Reading the interface of a minibinder against a tail assembly chaperone

The surface this binder covers, on a tail assembly chaperone from Caudoviricetes, is made of helices and neighbouring loops that mix hydrophobic, polar and charged side chains. The binder, a 94-residue miniprotein, meets it with helices 1 and 4. All structures and binding effects here are computed rather than measured, so they may be mistaken.

Target sequence: MTIPQPERETMTSTLIENINTEKQLALETLIEAKRLIVEKGWTKMSLIAPNGCMCALGGIVSATTGITTYEDLIREFGSSYGIFVRDNEYTDEAAIAAVDALRSVVATEHLDGDGDFRDIYRFNDTQPSEEPVLALFDRAIANLTKDA

Starting binder: GRKKKKEERRKKRENYIPLLVTIHEKLLELMADGGLSIKERLDKILEFIKEQGEDDLADKLKEKWDEAGIDPDKISLSDFTFFVMDNVDNILQE

Computed backbone of the complex, before any changes:
């Protein structure tokens, strides 16, 4: 009979807890992003449009930063999507976790081999209306909560 | 370090925020015109940038486009918009 090493069990528990924390960050971010898109309106081709409407990624940026206007977005980030990319000055783990959660439920014809935020704006910008985009958020939220 | 570099970018960006906004608004207008090819959209945004007195920016953007080897018949509108704005911002930071 082999008793697991305490150090190994601690590392395994830490990995599981980190995964659950990432899922919780994603869940909270997606719920808020969806609320913002519904409140402000939906758009294509822009994170946040001059009229305040948001695309899927724009809702996530707004949820994690509190930025709700086009000019404040440009002031803070310029045209950078670095908030969604690891290991840069803009990196935001909650934003990345939310993108990954959306990518896990987006249809495969929208996934690229690079596997990043571009998959989401390609999906968003090809939709005829906000309803499929809001449905994507709902599917991701449901997917995250079924594992709880 | 990283925080100081980020702040330097933010401060420099204050000098050209109105230009970025103006270019982005024009680009969105061009994207909404369903009768234009990507090549026509590129030509029109480059012309617009020159009309803003930013000939050097337009020339550098064209150079970046040519270097990227993009097939204008295959790039999506989303990827085109991202390309233009990302490169305009990066050029203006230089």
């Amino acid at each position: 009979m082999t008793i697991p090493q305490p150090e190994r069990e601690t590392m395994t528990s830490t990995l599981i807890e980190n995964i659950n924390t990432e899922k919780q960050l994603a869940l909270e971010t997606l719920i808020e992003a969806k609320r913002l898109i519904v409140e402000k309106g939906w758009t294509k081709m822009s994170l946040i449009a001059p009229n305040g409407c948001m695309c899927a990624l724009g809702g996530i940026v707004s949820a994690t930063t509190g930025i709700t206007t086009y000019e404040d977005l440009i002031r803070e980030f310029g045209s950078s999507y670095g908030i969604f990319v690891r290991d840069n000055e803009y990196t935001d783990e909650a934003a990345i976790a939310a993108v990954d959660a959306l990518r896990s439920v987006v249809a495969t014809e929208h996934l690229d081999g690079d596997g990043d935020f571009r998959d989401i704006y390609r999906f968003n910008d090809t939709q005829p209306s906000e309803e499929p985009v809001l449905a994507l958020f709902d599917r991701a939220i449901a997917n995250l909560t079924k594992d709880a | 370090g990283r925080k100081k570099k980020k702040e330097e970018r933010r401060k420099k960006r204050e000098n050209y925020i109105p230009l970025l906004v103006t270019i982005h608004e024009k680009l969105l207008e061009l994207m909404a015109d369903g009768g234009l090819s990507i090549k026509e959209r590129l030509d029109k945004i480059l012309e617009f940038i020159k009309e803003q007195g930013e000939d050097d920016l337009a020339d550098k953007l064209k150079e970046k486009w040519d270097e990227a080897g993009i097939d204008p018949d295959k790039i999506s509108l989303s990827d085109f918009t991202f390309f233009v704005m990302d490169n305009v911002d990066n050029i203006l930071q230089e």

Each round makes substitutions in the best design so far, and they carry forward only if the variant ranks higher.

Round 1. If D79R is made, would you call the result a stronger or weaker binder? Prediction: weaker. On helix 4, the binder's Asp79 hydrogen-bonds to the target's Tyr121 and forms a salt bridge with its Arg122. Arginine gives up both bonds and brings a positive charge near target Arg118 and Arg122, so repulsion probably adds to the loss.

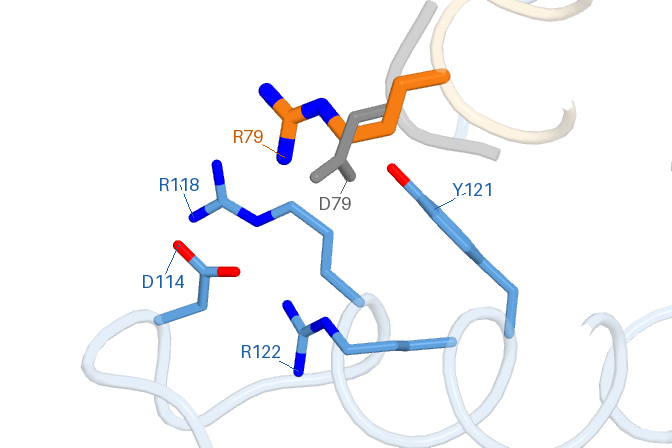
D79R, with the old side chain gray, the new one orange, and target Asp114, Arg118, Tyr121 and Arg122 blue. Here and below, any dashes link polar atoms that lie close in one sampled model; the text follows the consensus of the predictions, so the two can differ.

Round 2. Should K6Y+E25W be considered a downgrade? Prediction: no, an upgrade. On helix 1, Tyr6 trades lysine's salt bridge with target Glu76 for hydrogen bonds to that residue's side chain and backbone, and lies against target Glu89 and Tyr90. Trp25 keeps the contact with target Pro50 and adds Tyr70. Either aromatic side chain may help by burying more surface, and both carry forward.

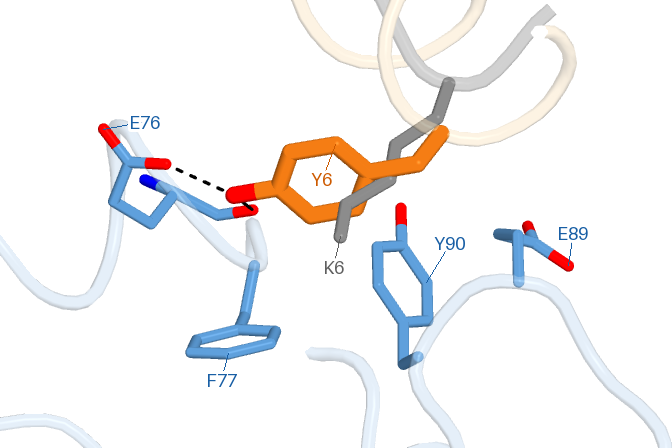
K6Y beside target Glu76, Phe77, Glu89 and Tyr90.

Round 3. Is Y6P+R10K+F82E harmful or helpful? Prediction: harmful, apparently. Proline loses nearly all of Tyr6's contacts and may strain helix 1. On helix 4, Phe82 nestles among target Tyr81, Phe117, Arg118 and Tyr121, whereas glutamate reaches only Tyr81. Lys10 preserves the salt bridge to target Glu76, making it the least likely culprit.

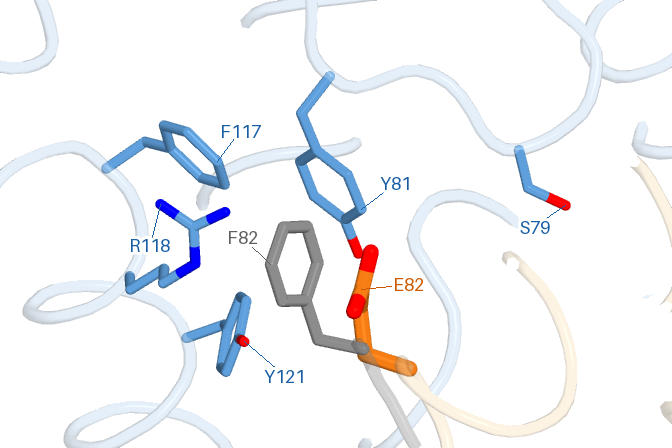
F82E among target Tyr81, Phe117, Arg118 and Tyr121.

Round 4. Does I17V strengthen the binder's hold on the target? Prediction: yes, it strengthens binding. The smaller valine touches target Ile74 and Arg75 just as isoleucine does, so its own contacts do not explain the gain. Helix 1 may settle more comfortably, since Tyr6 now reaches target Phe77, Val21 reaches target Glu71, and His24 hydrogen-bonds to target Ser46. Val17 is kept.

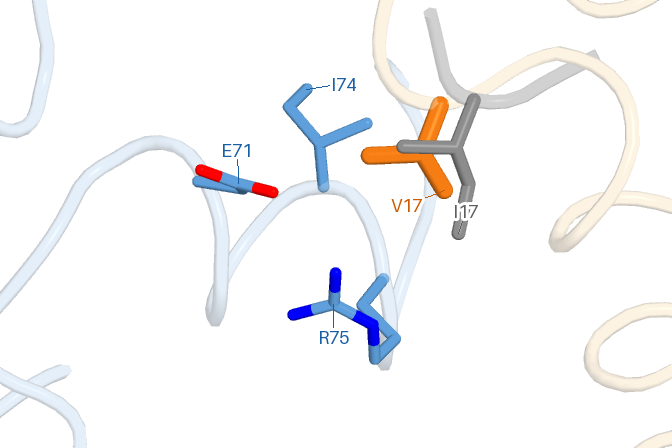
I17V next to target Glu71, Ile74 and Arg75.

Round 5. Which tag fits R13A: better, worse or tie? Prediction: worse, by a wide margin. Arg13 extends from helix 1 across target Ile74, Arg75, Phe77 and Gly78, hydrogen-bonding to the target's Arg75 backbone and Tyr90. Alanine only grazes this patch, which suggests that the site needs arginine's reach and hydrogen-bond donors.

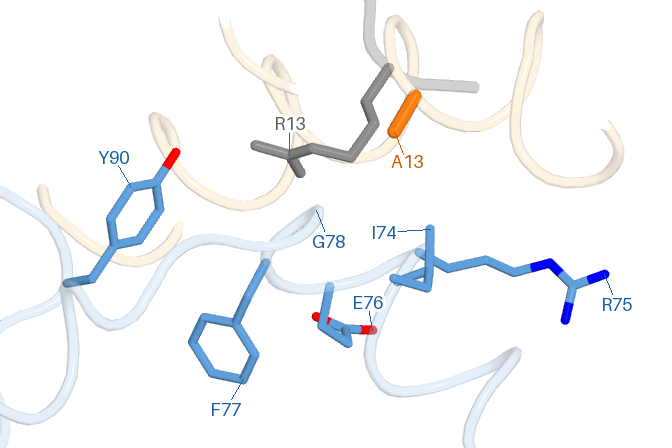
R13A with target Ile74 through Gly78 and Tyr90.

Round 6. Does H24F+M31A make the association less stable? Prediction: yes, less stable. Phe24 still rests on target Ser46 and Tyr70 but cannot make histidine's hydrogen bond to Ser46. Farther along helix 1, Ala31 loses methionine's contact with target Met45. This round alone cannot separate the two losses.

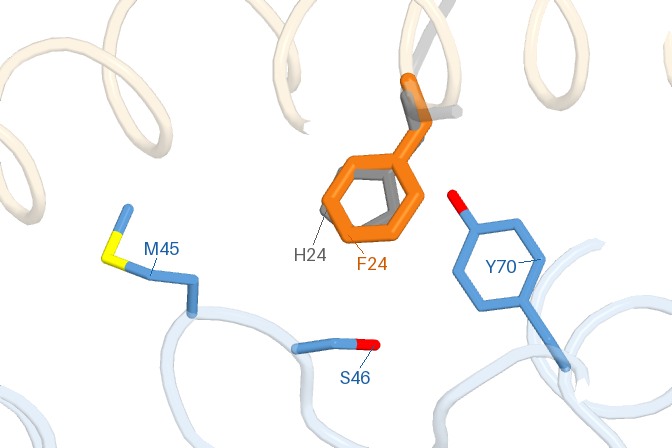
H24F near target Met45, Ser46 and Tyr70.

Round 7. Would Y6R+L28Q+D86E give a stronger or weaker binder? Prediction: weaker. Arg6 forms a salt bridge with target Glu76 but lacks tyrosine's contact with target Phe77. Gln28 hydrogen-bonds to the target's Met45 backbone while losing leucine's contact with Ser46. Position 86 only brushes target Ser79 either way, so reduced packing along helix 1 is the likelier cause.

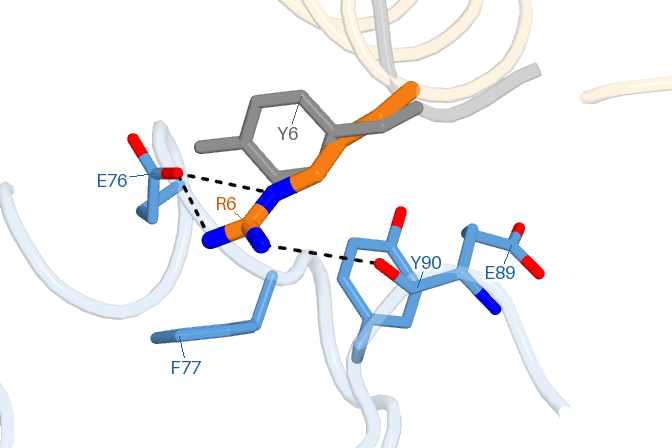
Y6R beside target Glu76, Phe77, Glu89 and Tyr90.

Round 8. Is M85H+D89S a downgrade from the best design so far? Prediction: yes, a downgrade. On helix 4, Met85 leans on target Ser79 and bonds to it through its own backbone, while histidine engages target Tyr70 instead. The binder's Ser89 keeps aspartate's hydrogen bond to the target's Ser79 backbone but loses its neighbour Gly78. Together they may loosen the grip on this loop.

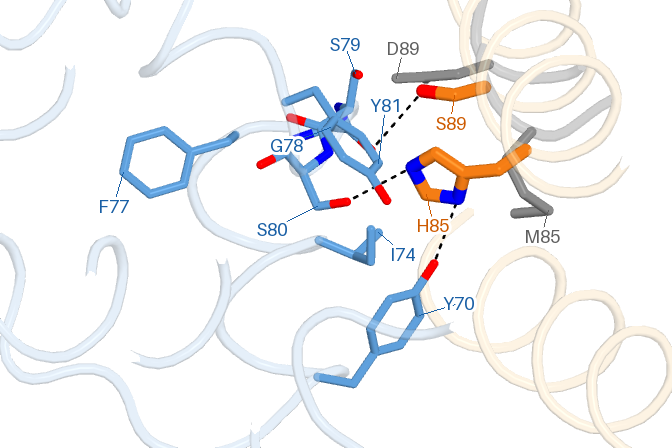
M85H+D89S with target Tyr70, Ile74 and Phe77 through Tyr81.

Round 9. Does R2D+R13A+L77Q help or harm? Prediction: it harms, and greatly. Near the start of helix 1, Arg2 pairs with target Asp87 and touches target Glu89, whereas aspartate finds no lasting partner on that acidic loop. The binder's Gln77 touches target Met45 as leucine does. Ala13 again removes arginine's hydrogen bonds, which round 5 suggests could account for a large drop alone.

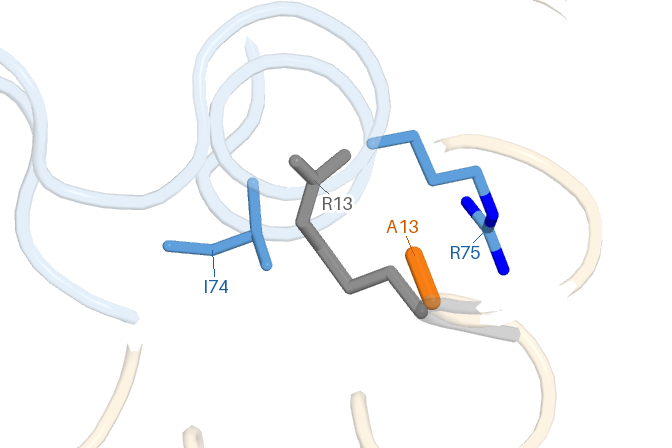
R13A near target Ile74 and Arg75, with the old binder laid onto the new pose.

Round 10. Does H24N+L77F tighten the binder's hold? Prediction: no, binding stays roughly where it is. Asn24 keeps the hydrogen bond to target Ser46 and adds one to Tyr70, while the binder's Phe77 makes less contact with target Met45 than leucine does. A gain and a loss may cancel, and the pair is not carried forward.

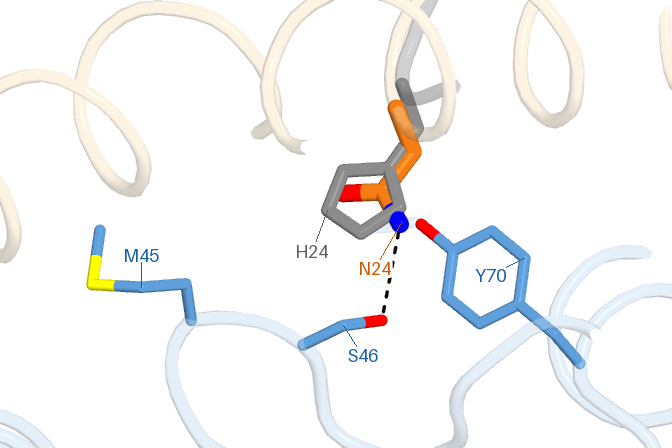
H24N near target Met45, Ser46 and Tyr70.

Round 11. Is V21L+H24M+S78T better, worse or a tie? Prediction: far worse. Leu21 keeps valine's partners, target Tyr70, Glu71 and Ile74, and the binder's Thr78 keeps serine's hydrogen bond to target Asp125. Met24 loses target Ser46, while nearby Trp25 slips off target Tyr70 and Leu28 off target Met45 and Ser46. The missing hydrogen bond, added bulk or both may unsettle this stretch.

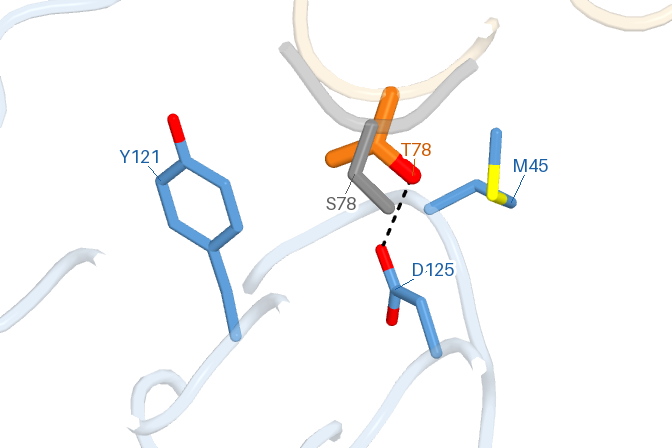
S78T with target Met45, Tyr121 and Asp125.

Round 12. Does R2K+L20F destabilize the complex? Prediction: yes, it becomes less stable. Lys2 retains the positive charge but loses the salt bridge to target Asp87. Phe20 sits on target Ile74 as leucine does, yet Val21 loses that residue and His24 loses its hydrogen bond to target Ser46. Lysine's shorter reach or crowding by the ring could be responsible.

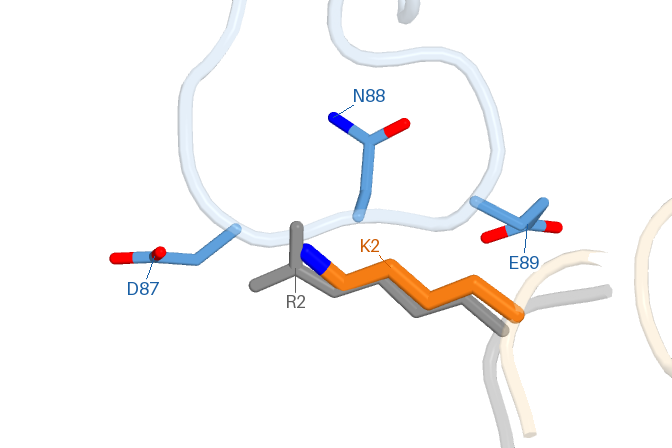
R2K beside target Asp87, Asn88 and Glu89.

Round 13. With R10K+H24N+M31A, would you expect a stronger or weaker binder? Prediction: stronger. Lys10 maintains the salt bridge to target Glu76, Ala31 largely withdraws from target Met45, and Asn24 hydrogen-bonds to target Tyr70 as well as Ser46. That added bond is a plausible benefit, though no round isolates it. All three carry forward, and alanine's presence here hints that Phe24 is the problem in round 6.

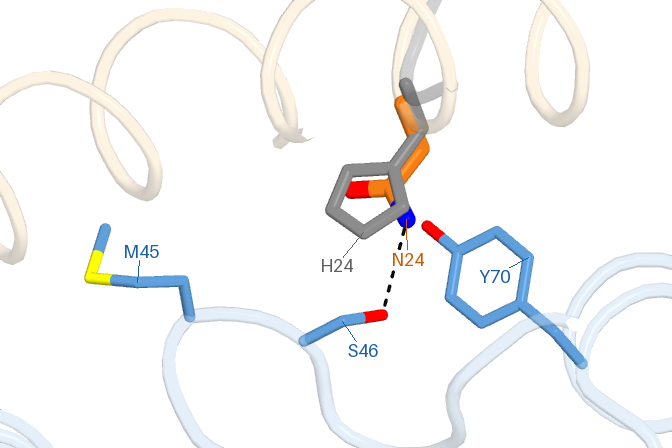
H24N with target Met45, Ser46 and Tyr70.

Round 14. Should Y6N+N24S+A31L count as a downgrade? Prediction: yes, a large one. Asn6 holds only target Tyr90, giving up tyrosine's contacts with target Glu76, Phe77 and Glu89. Ser24 bonds to target Tyr70 but not Ser46, and Trp25 loses target Ala49 and Tyr70. Leu31 restores contact with target Met45, apparently too little to compensate.

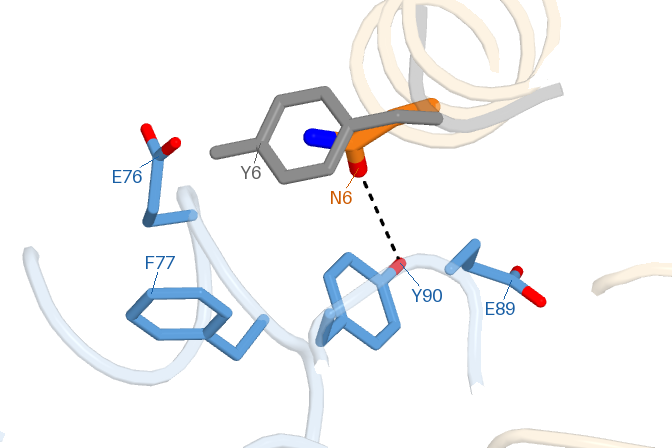
Y6N beside target Glu76, Phe77, Glu89 and Tyr90.

Round 15. Is R2K+V21I+N24Y harmful or helpful? Prediction: very harmful, it seems. Lys2 again lacks the salt bridge to target Asp87, while Ile21 keeps valine's partners. Tyr24 hydrogen-bonds to target Ser46 and the Met45 backbone but no longer to Tyr70. Larger side chains at 21 and 24 may crowd the site, although the contacts do not fully explain so large a drop.

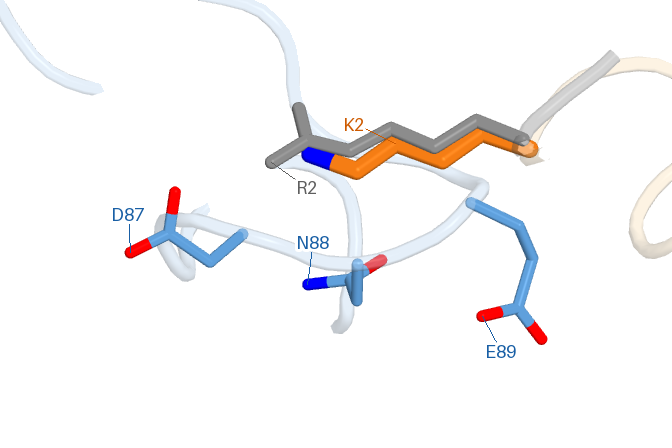
R2K with target Asp87, Asn88 and Glu89.

Round 16. Does R13E+V21A+W25F strengthen the hold on the target? Prediction: no, binding gets much weaker. Glu13 cannot donate arginine's hydrogen bonds to the target backbone and touches only target Arg75. Ala21 loses target Glu71 and Ile74, Phe25 loses target Ala49, and the binder shifts on the surface. Given round 5, losing Arg13 is probably a major cause.

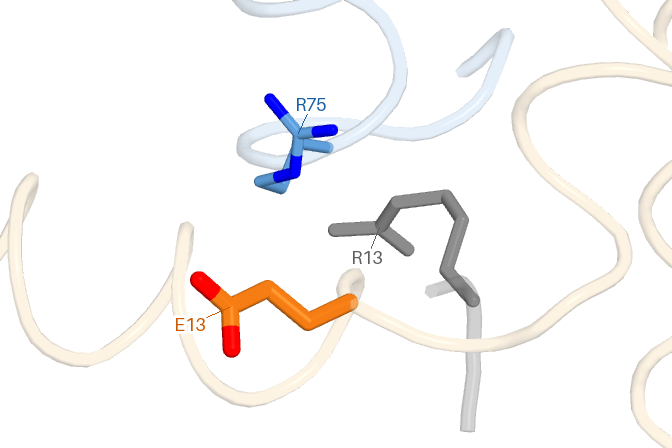
R13E near target Arg75, with the old binder laid onto the new pose.

Round 17. How would you tag M85Y: better, worse or tie? Prediction: worse. Tyrosine still touches target Ser79 and gains a hydrogen bond to the target's Met45 backbone, but the binder's backbone bond from this position to Ser79 disappears. The distant salt bridge from Arg2 to target Asp87 also goes, so fitting the ring may disturb how the binder sits.

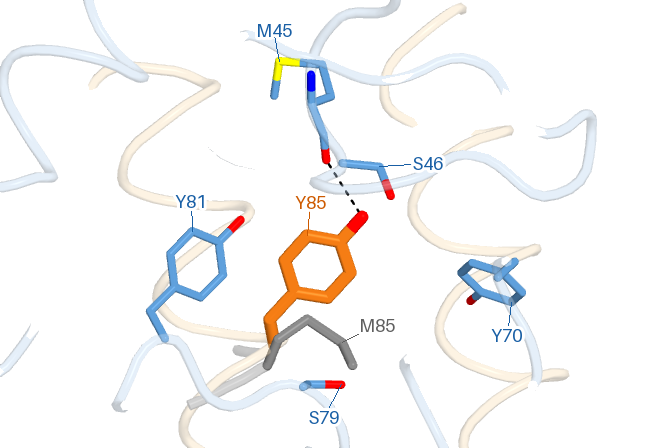
M85Y among target Met45, Ser46, Tyr70, Ser79 and Tyr81.

Round 18. Does R2K+V21L+F82E make the association less stable? Prediction: yes, stability falls. Glu82 gains a salt bridge to target Arg118 but loses phenylalanine's contact with target Phe117. Lys2 loses target Asp87, and although Leu21 keeps valine's partners, nearby Asn24 loses its bond to target Ser46. The new charge pair seems unable to offset these losses.

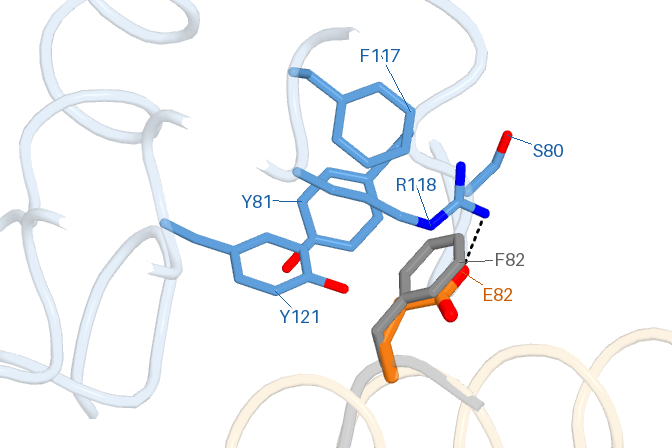
F82E among target Tyr81, Phe117, Arg118 and Tyr121.

The best design overall comes from round 13 and carries K6Y+R10K+I17V+H24N+E25W+M31A. It ranks far above the start, and its interface is predicted with confidence.

Final binder: GRKKKYEERKKKRENYVPLLVTINWKLLELAADGGLSIKERLDKILEFIKEQGEDDLADKLKEKWDEAGIDPDKISLSDFTFFVMDNVDNILQE

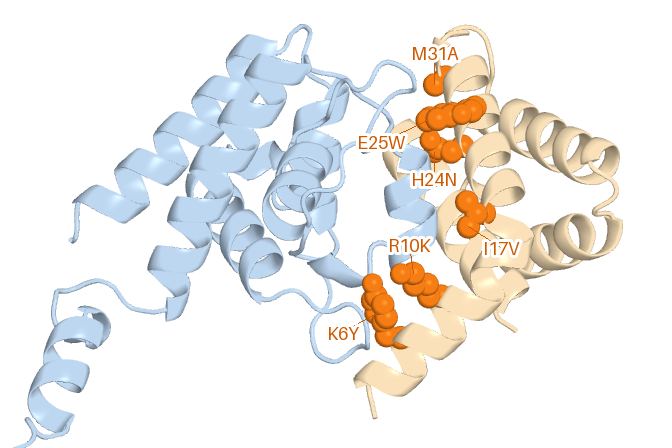
The final complex, with the target pale blue, the binder pale orange and side chains that differ from the start as orange spheres.

What does this target want from a binder? On helix 1, the predictions most clearly favor arginine at 13, bonding to the target backbone from Ile74 to Glu76, and they prefer valine to isoleucine at 17. Evidence from combined substitutions is less direct. It favors arginine at 2 facing target Asp87, tyrosine at 6 and a positive charge at 10 facing target Glu76, and compact valine at 21. It also favors asparagine at 24 bridging target Ser46 and Tyr70, and tryptophan at 25 covering target Ala49, Pro50 and Tyr70. Position 31 can be small.

On helix 4, the predictions favor aspartate at 79 opposite target Arg122, phenylalanine at 82 among the target's aromatic residues, and flexible methionine at 85 beside target Ser79. They argue against replacing Arg13, placing a positive charge at 79 or putting a ring at 85. More tentatively, they disfavor acidic residues at 2 or 82 and extra bulk at 20, 21 or 24.